# Nanobody mutations at an ester cyclase interface

The target was an ester cyclase, or possibly one domain of it, and the binder was a 119-residue nanobody.

Target: MAEDAKGLARRWFEEVWNKKREEAISEMFAEGREARGLPEPDSVIRGPEEFKKFYRVMVQTFPDLHVDLDDLIEEGDRVAVRWTATMTHLGDGLGYAPTKKALTLVGASFLRCEDGKIVEGVNFMDFTRLIGELKK

Starting nanobody: EVQLVESGGGVVQPGGSLRLSCAASGSAVSSYTNAWYRQAPGKQRELVALITIDGDTYSADSVKGRFTISRVNAKDTVYLQMNSLRPEDTALYYCYMLFVGDDEVAAYWGQGTLVTVSS

Here is the predicted structure of the unmutated complex.
Amino acid sequence: MAEDAKGLARRWFEEVWNKKREEAISEMFAEGREARGLPEPDSVIRGPEEFKKFYRVMVQTFPDLHVDLDDLIEEGDRVAVRWTATMTHLGDGLGYAPTKKALTLVGASFLRCEDGKIVEGVNFMDFTRLIGELKK
Amino acid sequence: EVQLVESGGGVVQPGGSLRLSCAASGSAVSSYTNAWYRQAPGKQRELVALITIDGDTYSADSVKGRFTISRVNAKDTVYLQMNSLRPEDTALYYCYMLFVGDDEVAAYWGQGTLVTVSS
């Protein structure tokens, strides 16, 4: 098997969030599919172009955003990833003047993969706590 | 085409200093957030220092007080001044430039310059 769900998940975080290759979003997130819970529990992102809009806000706000994968559990075409994102508040893309604070966000992503692409994602993170730190 | 070329790496004794340079071609450094990252053998790449478009700077806690990022727009060059070097600073150092526009993100990475801190 050329790439399993764990492999795709590792490549997604590394290419998109760590190397900041925006074009990788279209390469690895399937058209017409949904990513839920990103960043808020009720948020729904439909397709790569909507994902890119969210992505640009995050990268502008946190130019050094980096995601470490703490645990990956794979079952068939599904993978659960527990991750830690580290970042510095250096942009105003989320609506708050930069504070220069070093920040950490812990979360989990549940992904389903088909034909080398992510076709479904459900995400959990304490985004409210993160936003609370930007206000201080 | 944007290209980044690092220079200034080398072997230095503990307590010594080096200055790394990153020369950009194909675009002006003033249009980007600029940074230095490093990667030691067997470790993940980590941010060392960053300077925003507005000139605000940040340094990682592990190098705070010892390393300083700066930028000379007229030369399209970003610098990392490294003082009080320690063996744990041994790594491959990468120049990084980030553009975030309304409809794109573009990141560029240099090939790296090796810094070895050893007696």

The target site spanned helical residues (K19, E22, Y55, R56, V59, Q60), loops (K20, R21, P63, D64, L90, P98) and strands (T88, K100). Numbering runs sequentially along each chain, not by an antibody scheme. All structures and effects on binding were predicted by computer, not measured.

## D56L+G101S+D103E

D56L+G101S+D103E was predicted to bind more tightly than the starting design. In CDR2, D56 had touched only target K100, whereas leucine also reached L90 and P98, a plausible hydrophobic gain. In CDR3, S101 remained peripheral and E103 kept the backbone hydrogen bond to target R56. Binder T57 and D102 gained backbone bonds to target K100 and R56, respectively. No mutation could be credited alone, and all three were carried forward.

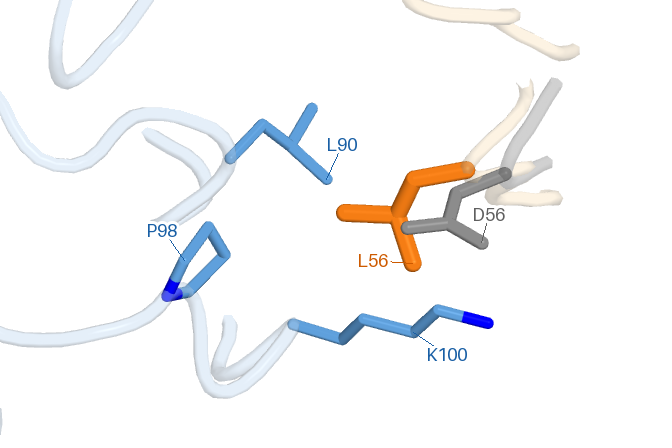
D56L beside target L90, P98 and K100, with the old side chain gray, the new one orange and target residues blue. Dashes in these pictures mark polar contacts in a single prediction; the text follows the consensus of the predictions, so the two can differ.

## D102Q

For D102Q, the predicted binding verdict was neutral. Both residues hydrogen-bonded to target R56 through the backbone, which probably made the charge dispensable. D102 stayed.

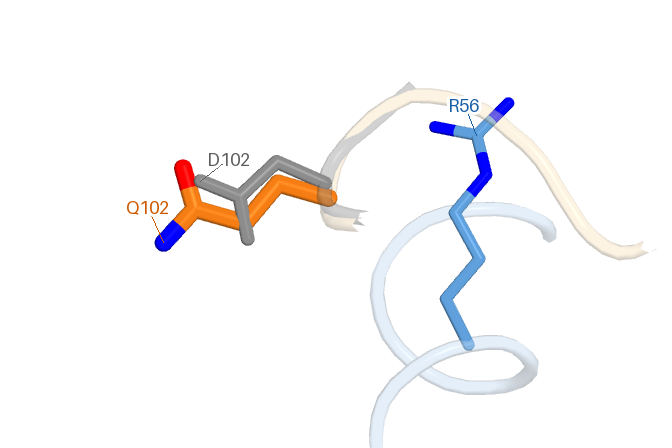
D102Q beside target R56.

## L50F+Y58A

Against the best design so far, L50F+Y58A was predicted to bind more weakly. In CDR2, F50 added target T88 to leucine's contact with L90, but A58 gave up the tyrosine's packing against both. Binder T57 also lost its bond to target K100. The larger ring at 50 apparently did not offset these losses.

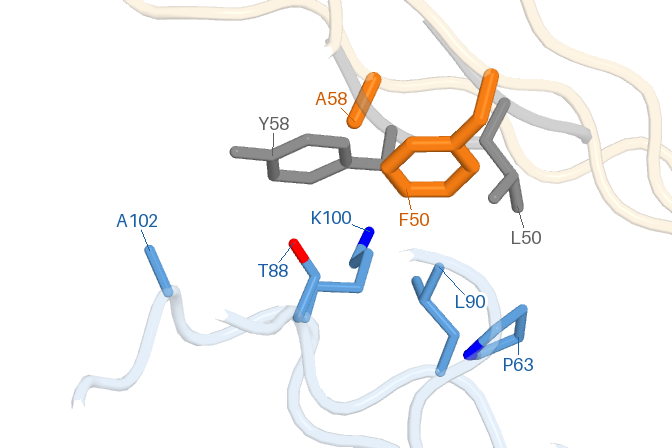
L50F+Y58A near target P63, T88, L90 and K100.

## L98I+E103M+V105P

L98I+E103M+V105P was a large predicted regression, and the pose shifted. Binder residue 98 moved from target K20, V59 and P63 to R56 and Q60, while M103 lost steady contact. V105 had packed against target Y55, R56 and V59 and made a backbone bond to E22; P105 instead engaged K53 and R56. Proline lacks a backbone NH, which may have cost the E22 bond.

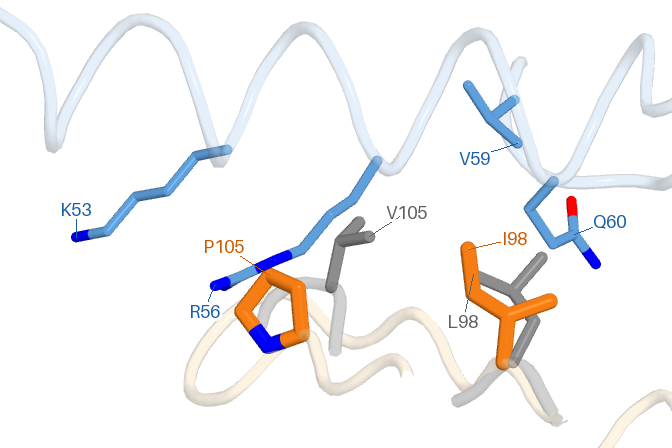
V105P and L98I near target K53, R56, V59 and Q60, with the old binder laid onto the new pose.

## A107G

A107G gave a looser modelled binder than the best design so far. The CDR3 alanine had rested against target K20, whereas glycine made no steady contact, and binder Y96 lost its bond to the target P63 backbone. Losing the methyl group probably removed packing and loosened the loop.

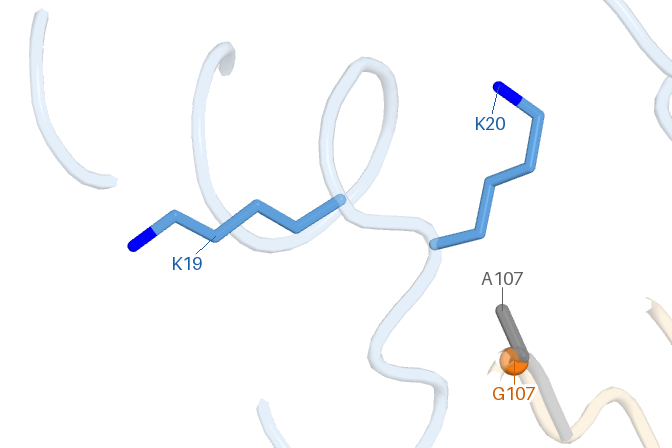
A107G beside target K19 and K20.

## L56F+L98D+V100I

The computed verdict on L56F+L98D+V100I was strongly unfavorable. In a different pose, F56 lost target P98, and I100 met R56, V57 and Q60 instead of V59 and Q60. D98 touched only target Q60, abandoning K20, V59 and P63. A carboxylate would suit that largely nonpolar surface poorly, though its effect was not isolated.

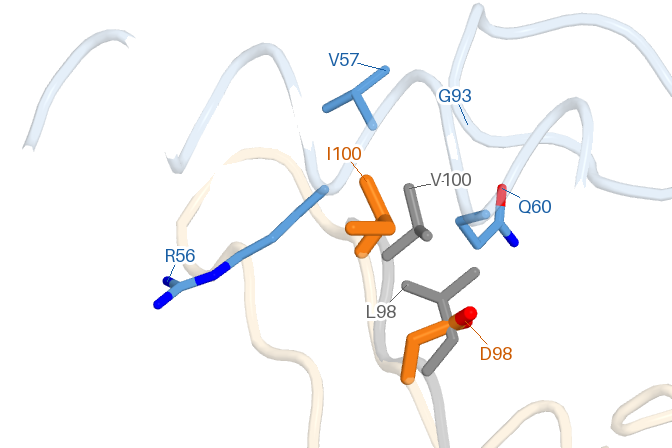
V100I and L98D near target R56, V57 and Q60, with the old binder laid onto the new pose.

## A107N

Compared with the best design so far, A107N was predicted to bind far more tightly. Alanine's packing against target K20 gave way to a hydrogen bond with the K19 backbone, suggesting that a short amide suited the exposed main chain there. Binder V100 gained contact with target R56, although Y96 lost its bond to P63. N107 was carried forward.

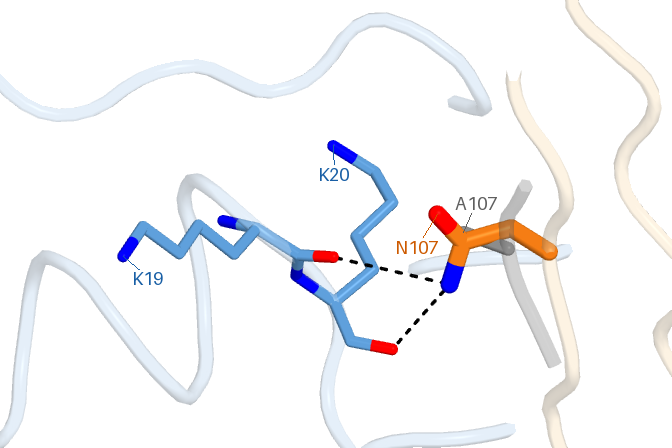
A107N beside target K19 and K20.

## L50R+L56S+D102Y

L50R+L56S+D102Y was a steep regression in predicted binding, with no reliable placement on the target. L50 had packed against target P63 and L90, L56 against P98 and K100, and D102 had bonded to R56 through its backbone. Making both leucines polar plausibly undermined the CDR2 patch.

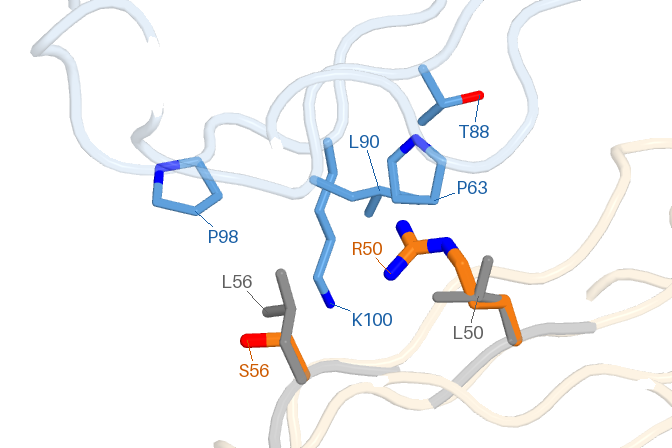
L50R and L56S near target P63, L90, P98 and K100, with the variant laid onto the earlier pose.

## L98Y+V100F+V105H

L98Y+V100F+V105H was predicted to be a far looser binder, and its position was uncertain. All three original aliphatic side chains had converged on target V59, with further contacts to Y55, R56, Q60 and P63. Three rings may have been too bulky for that space.

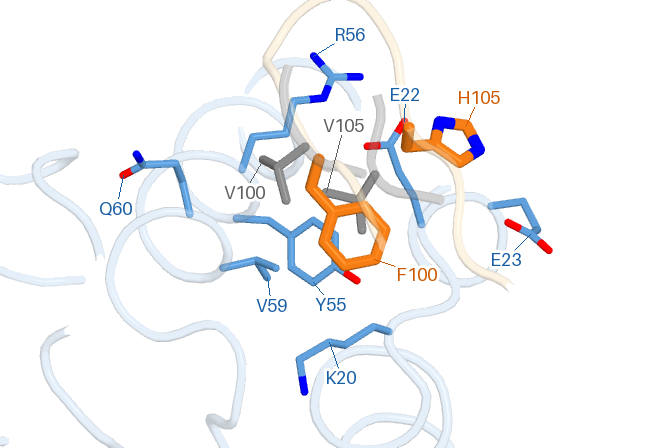
V100F and V105H near target E22, Y55, R56, V59 and Q60, with the variant laid onto the earlier pose.

## Y58A+F99Y

For Y58A+F99Y, the predicted verdict was favorable. A58 kept target T88 but released L90, and neither residue at binder 99 made steady contact. Binder L50 traded target L90 for D64, T52 picked up L90, and L98 gained K20. Binder T57 and V100 lost contacts with target K100 and R56, respectively.

These exchanges did not clearly explain the gain. Y58A had fared worse alongside L50F in an earlier background, so its partners may have mattered. Both mutations were carried forward.

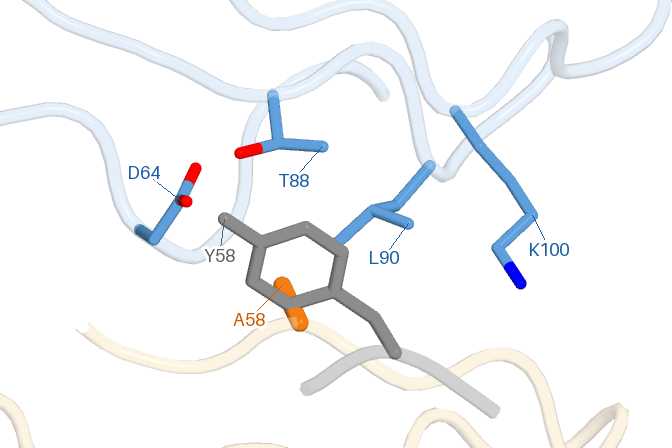
Y58A near target D64, T88, L90 and K100.

## E103Q

E103Q and the best design so far were predicted to bind about equally. The backbone bond to target R56 persisted, suggesting that it needed no negative side chain. E103 stayed.

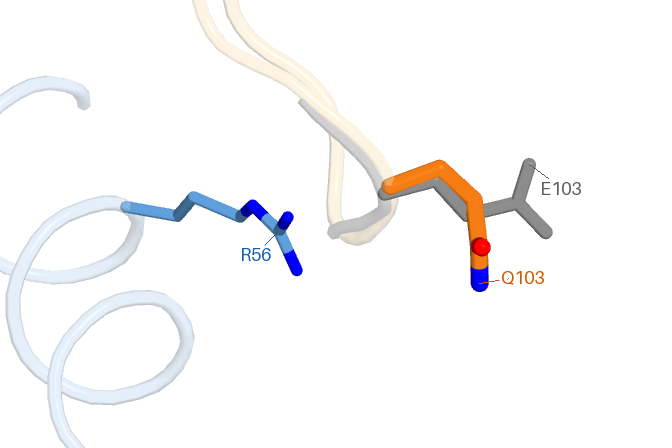
E103Q beside target R56.

## L56D+E104S+N107V

L56D+E104S+N107V was a step back in modelled binding. D56 formed a salt bridge with target K100 but lost L90 and P98. Valine, with no polar side-chain group, lost N107's bonds to the target K19 and K20 backbone, while binder 104 remained peripheral. The salt bridge apparently could not cover the combined losses.

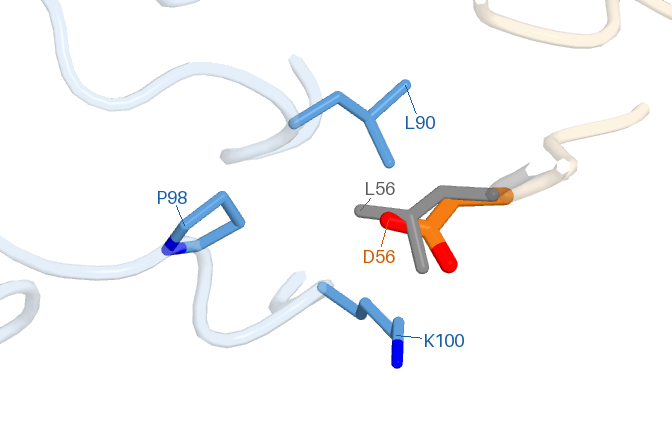
L56D beside target L90, P98 and K100.

## T33A+L50F+E103I

T33A+L50F+E103I gave a much looser predicted binder. In CDR1, A33 lost threonine's faint contact with target P63. F50 kept P63 but exchanged D64 for L90, and I103 retained the backbone bond to R56. Binder A58 and L98 lost target T88 and K20, respectively. Both variants containing L50F fared worse, hinting at crowding, though neither isolated it.

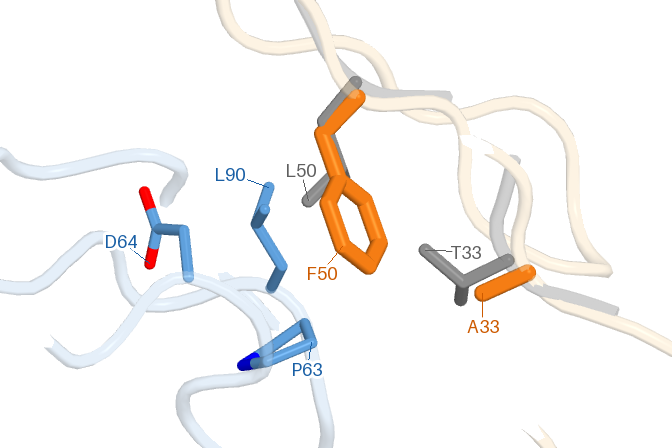
L50F and T33A near target P63, D64 and L90.

## T52D+V100E

The predicted verdict on T52D+V100E was sharply unfavorable, and no dependable pose emerged. T52 had packed against target L90, and V100 against Q60. Acids at these packing positions may have been costly to shield from water.

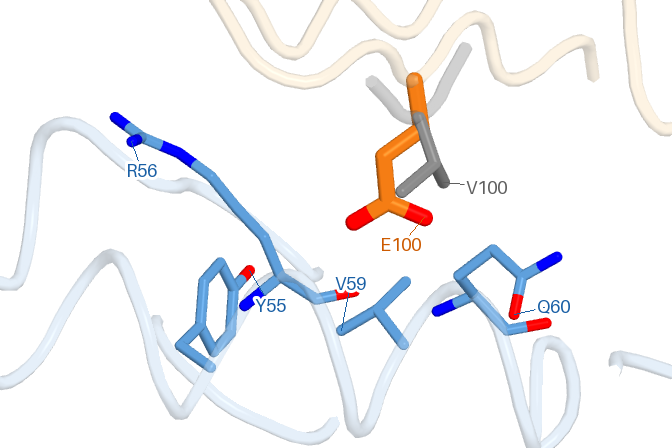
V100E near target Y55, R56, V59 and Q60, with the variant laid onto the earlier pose.

## Y96D+E103K

Relative to the best design so far, Y96D+E103K was expected to bind more weakly. Y96 had only grazed target K20, and D96 made no steady contact. K103 kept the backbone bond to target R56 but brought like charges together. Binder N107's bond to target K20 became simple packing, L50 moved from P63 to L90, and A58 lost T88. Either mutation could have been responsible.

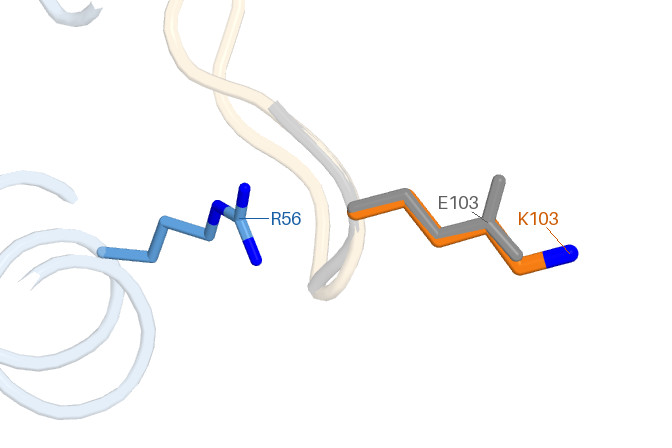
E103K beside target R56.

## T33M

T33M was a regression in computed binding. Methionine packed against target P63, which threonine had only brushed, but binder L50 moved from P63 to L90 and A58 lost T88. The longer side chain seemed to displace existing contacts.

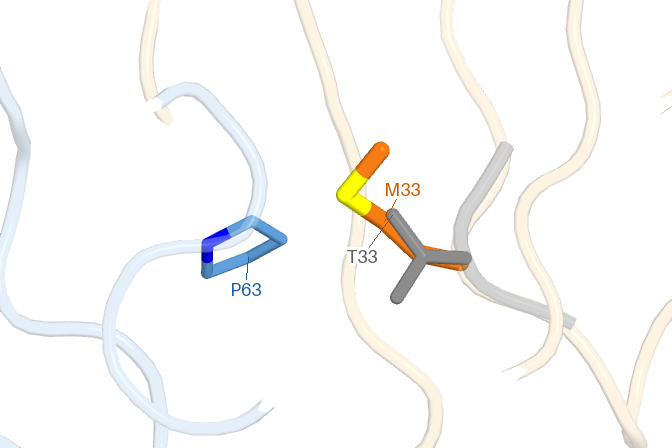
T33M beside target P63.

## L50P+Y96P+L98D

L50P+Y96P+L98D was predicted to bind far more loosely and could not be placed with confidence. L50 had covered target P63 and D64, L98 had met K20, V59 and P63, and Y96 had been marginal. The prolines may have distorted the nanobody's strands, while aspartate removed a central hydrophobic side chain.

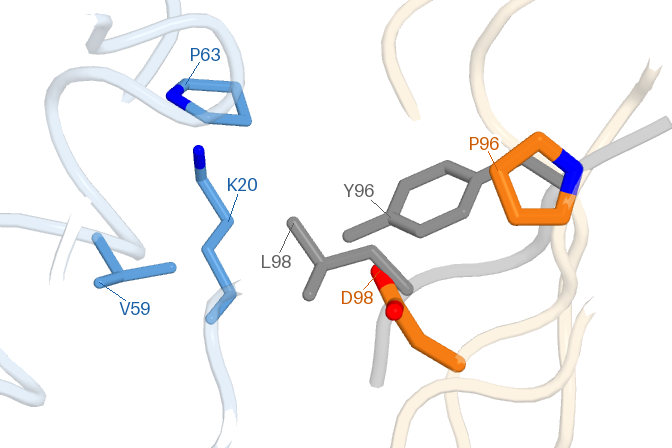
L98D and Y96P near target K20, V59 and P63, with the variant laid onto the earlier pose.

## L56Y+L98M

For L56Y+L98M, the modelled verdict was unfavorable. Y56 still met target L90, P98 and K100, and M98 still met K20, V59 and P63. The unchanged contacts did not explain the loss; leucine's shape may simply have fitted better at one or both positions.

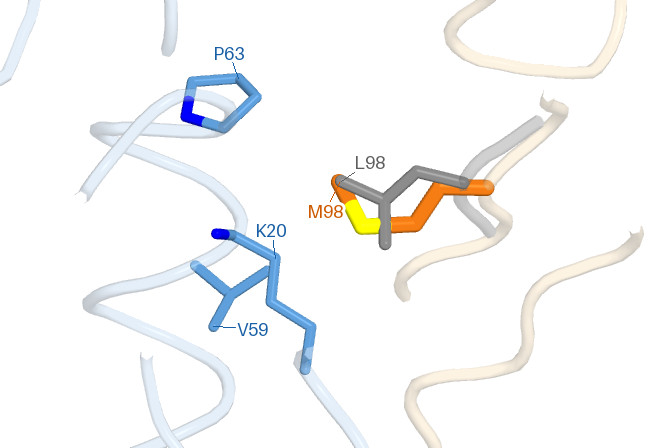
L98M beside target K20, V59 and P63.

## Final design and target preferences

The best design overall carried D56L+Y58A+F99Y+G101S+D103E+A107N. It had a confidently modelled interface and was predicted to bind far better than the starting nanobody.

Final nanobody: EVQLVESGGGVVQPGGSLRLSCAASGSAVSSYTNAWYRQAPGKQRELVALITIDGLTASADSVKGRFTISRVNAKDTVYLQMNSLRPEDTALYYCYMLYVSDEEVANYWGQGTLVTVSS

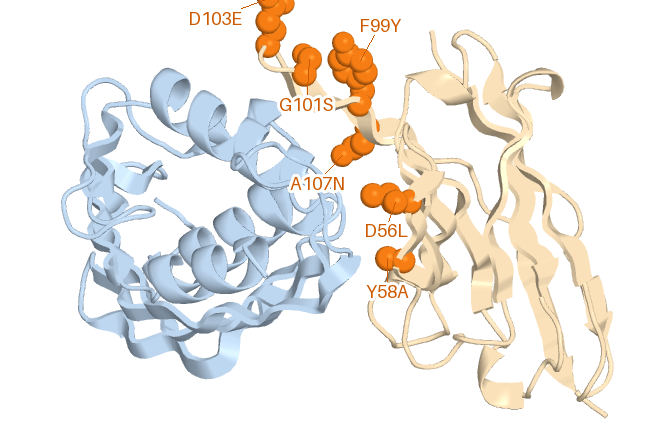
The final complex, with the target pale blue, the binder pale orange and side chains that differ from the start as orange spheres.

The predictions favored medium aliphatic side chains on two patches. In CDR3, L98, V100 and V105 covered the region around target Y55, R56, V59, Q60 and P63. In CDR2, L56 covered target L90, P98 and K100, supported by L50 at P63 and D64, T52 at L90 and A58 at T88.

The clearest single preference was asparagine at binder 107, hydrogen-bonded to the target K19 and K20 backbone. Binder 102 and 103 reached target R56 through their own backbone, and each tolerated glutamine.

The predictions argued against glycine at binder 107 and methionine at 33. Variants placing charges, prolines or larger rings at binder 50, 56, 98, 100 or 105 also fared worse, although those mutations were only tested in combinations.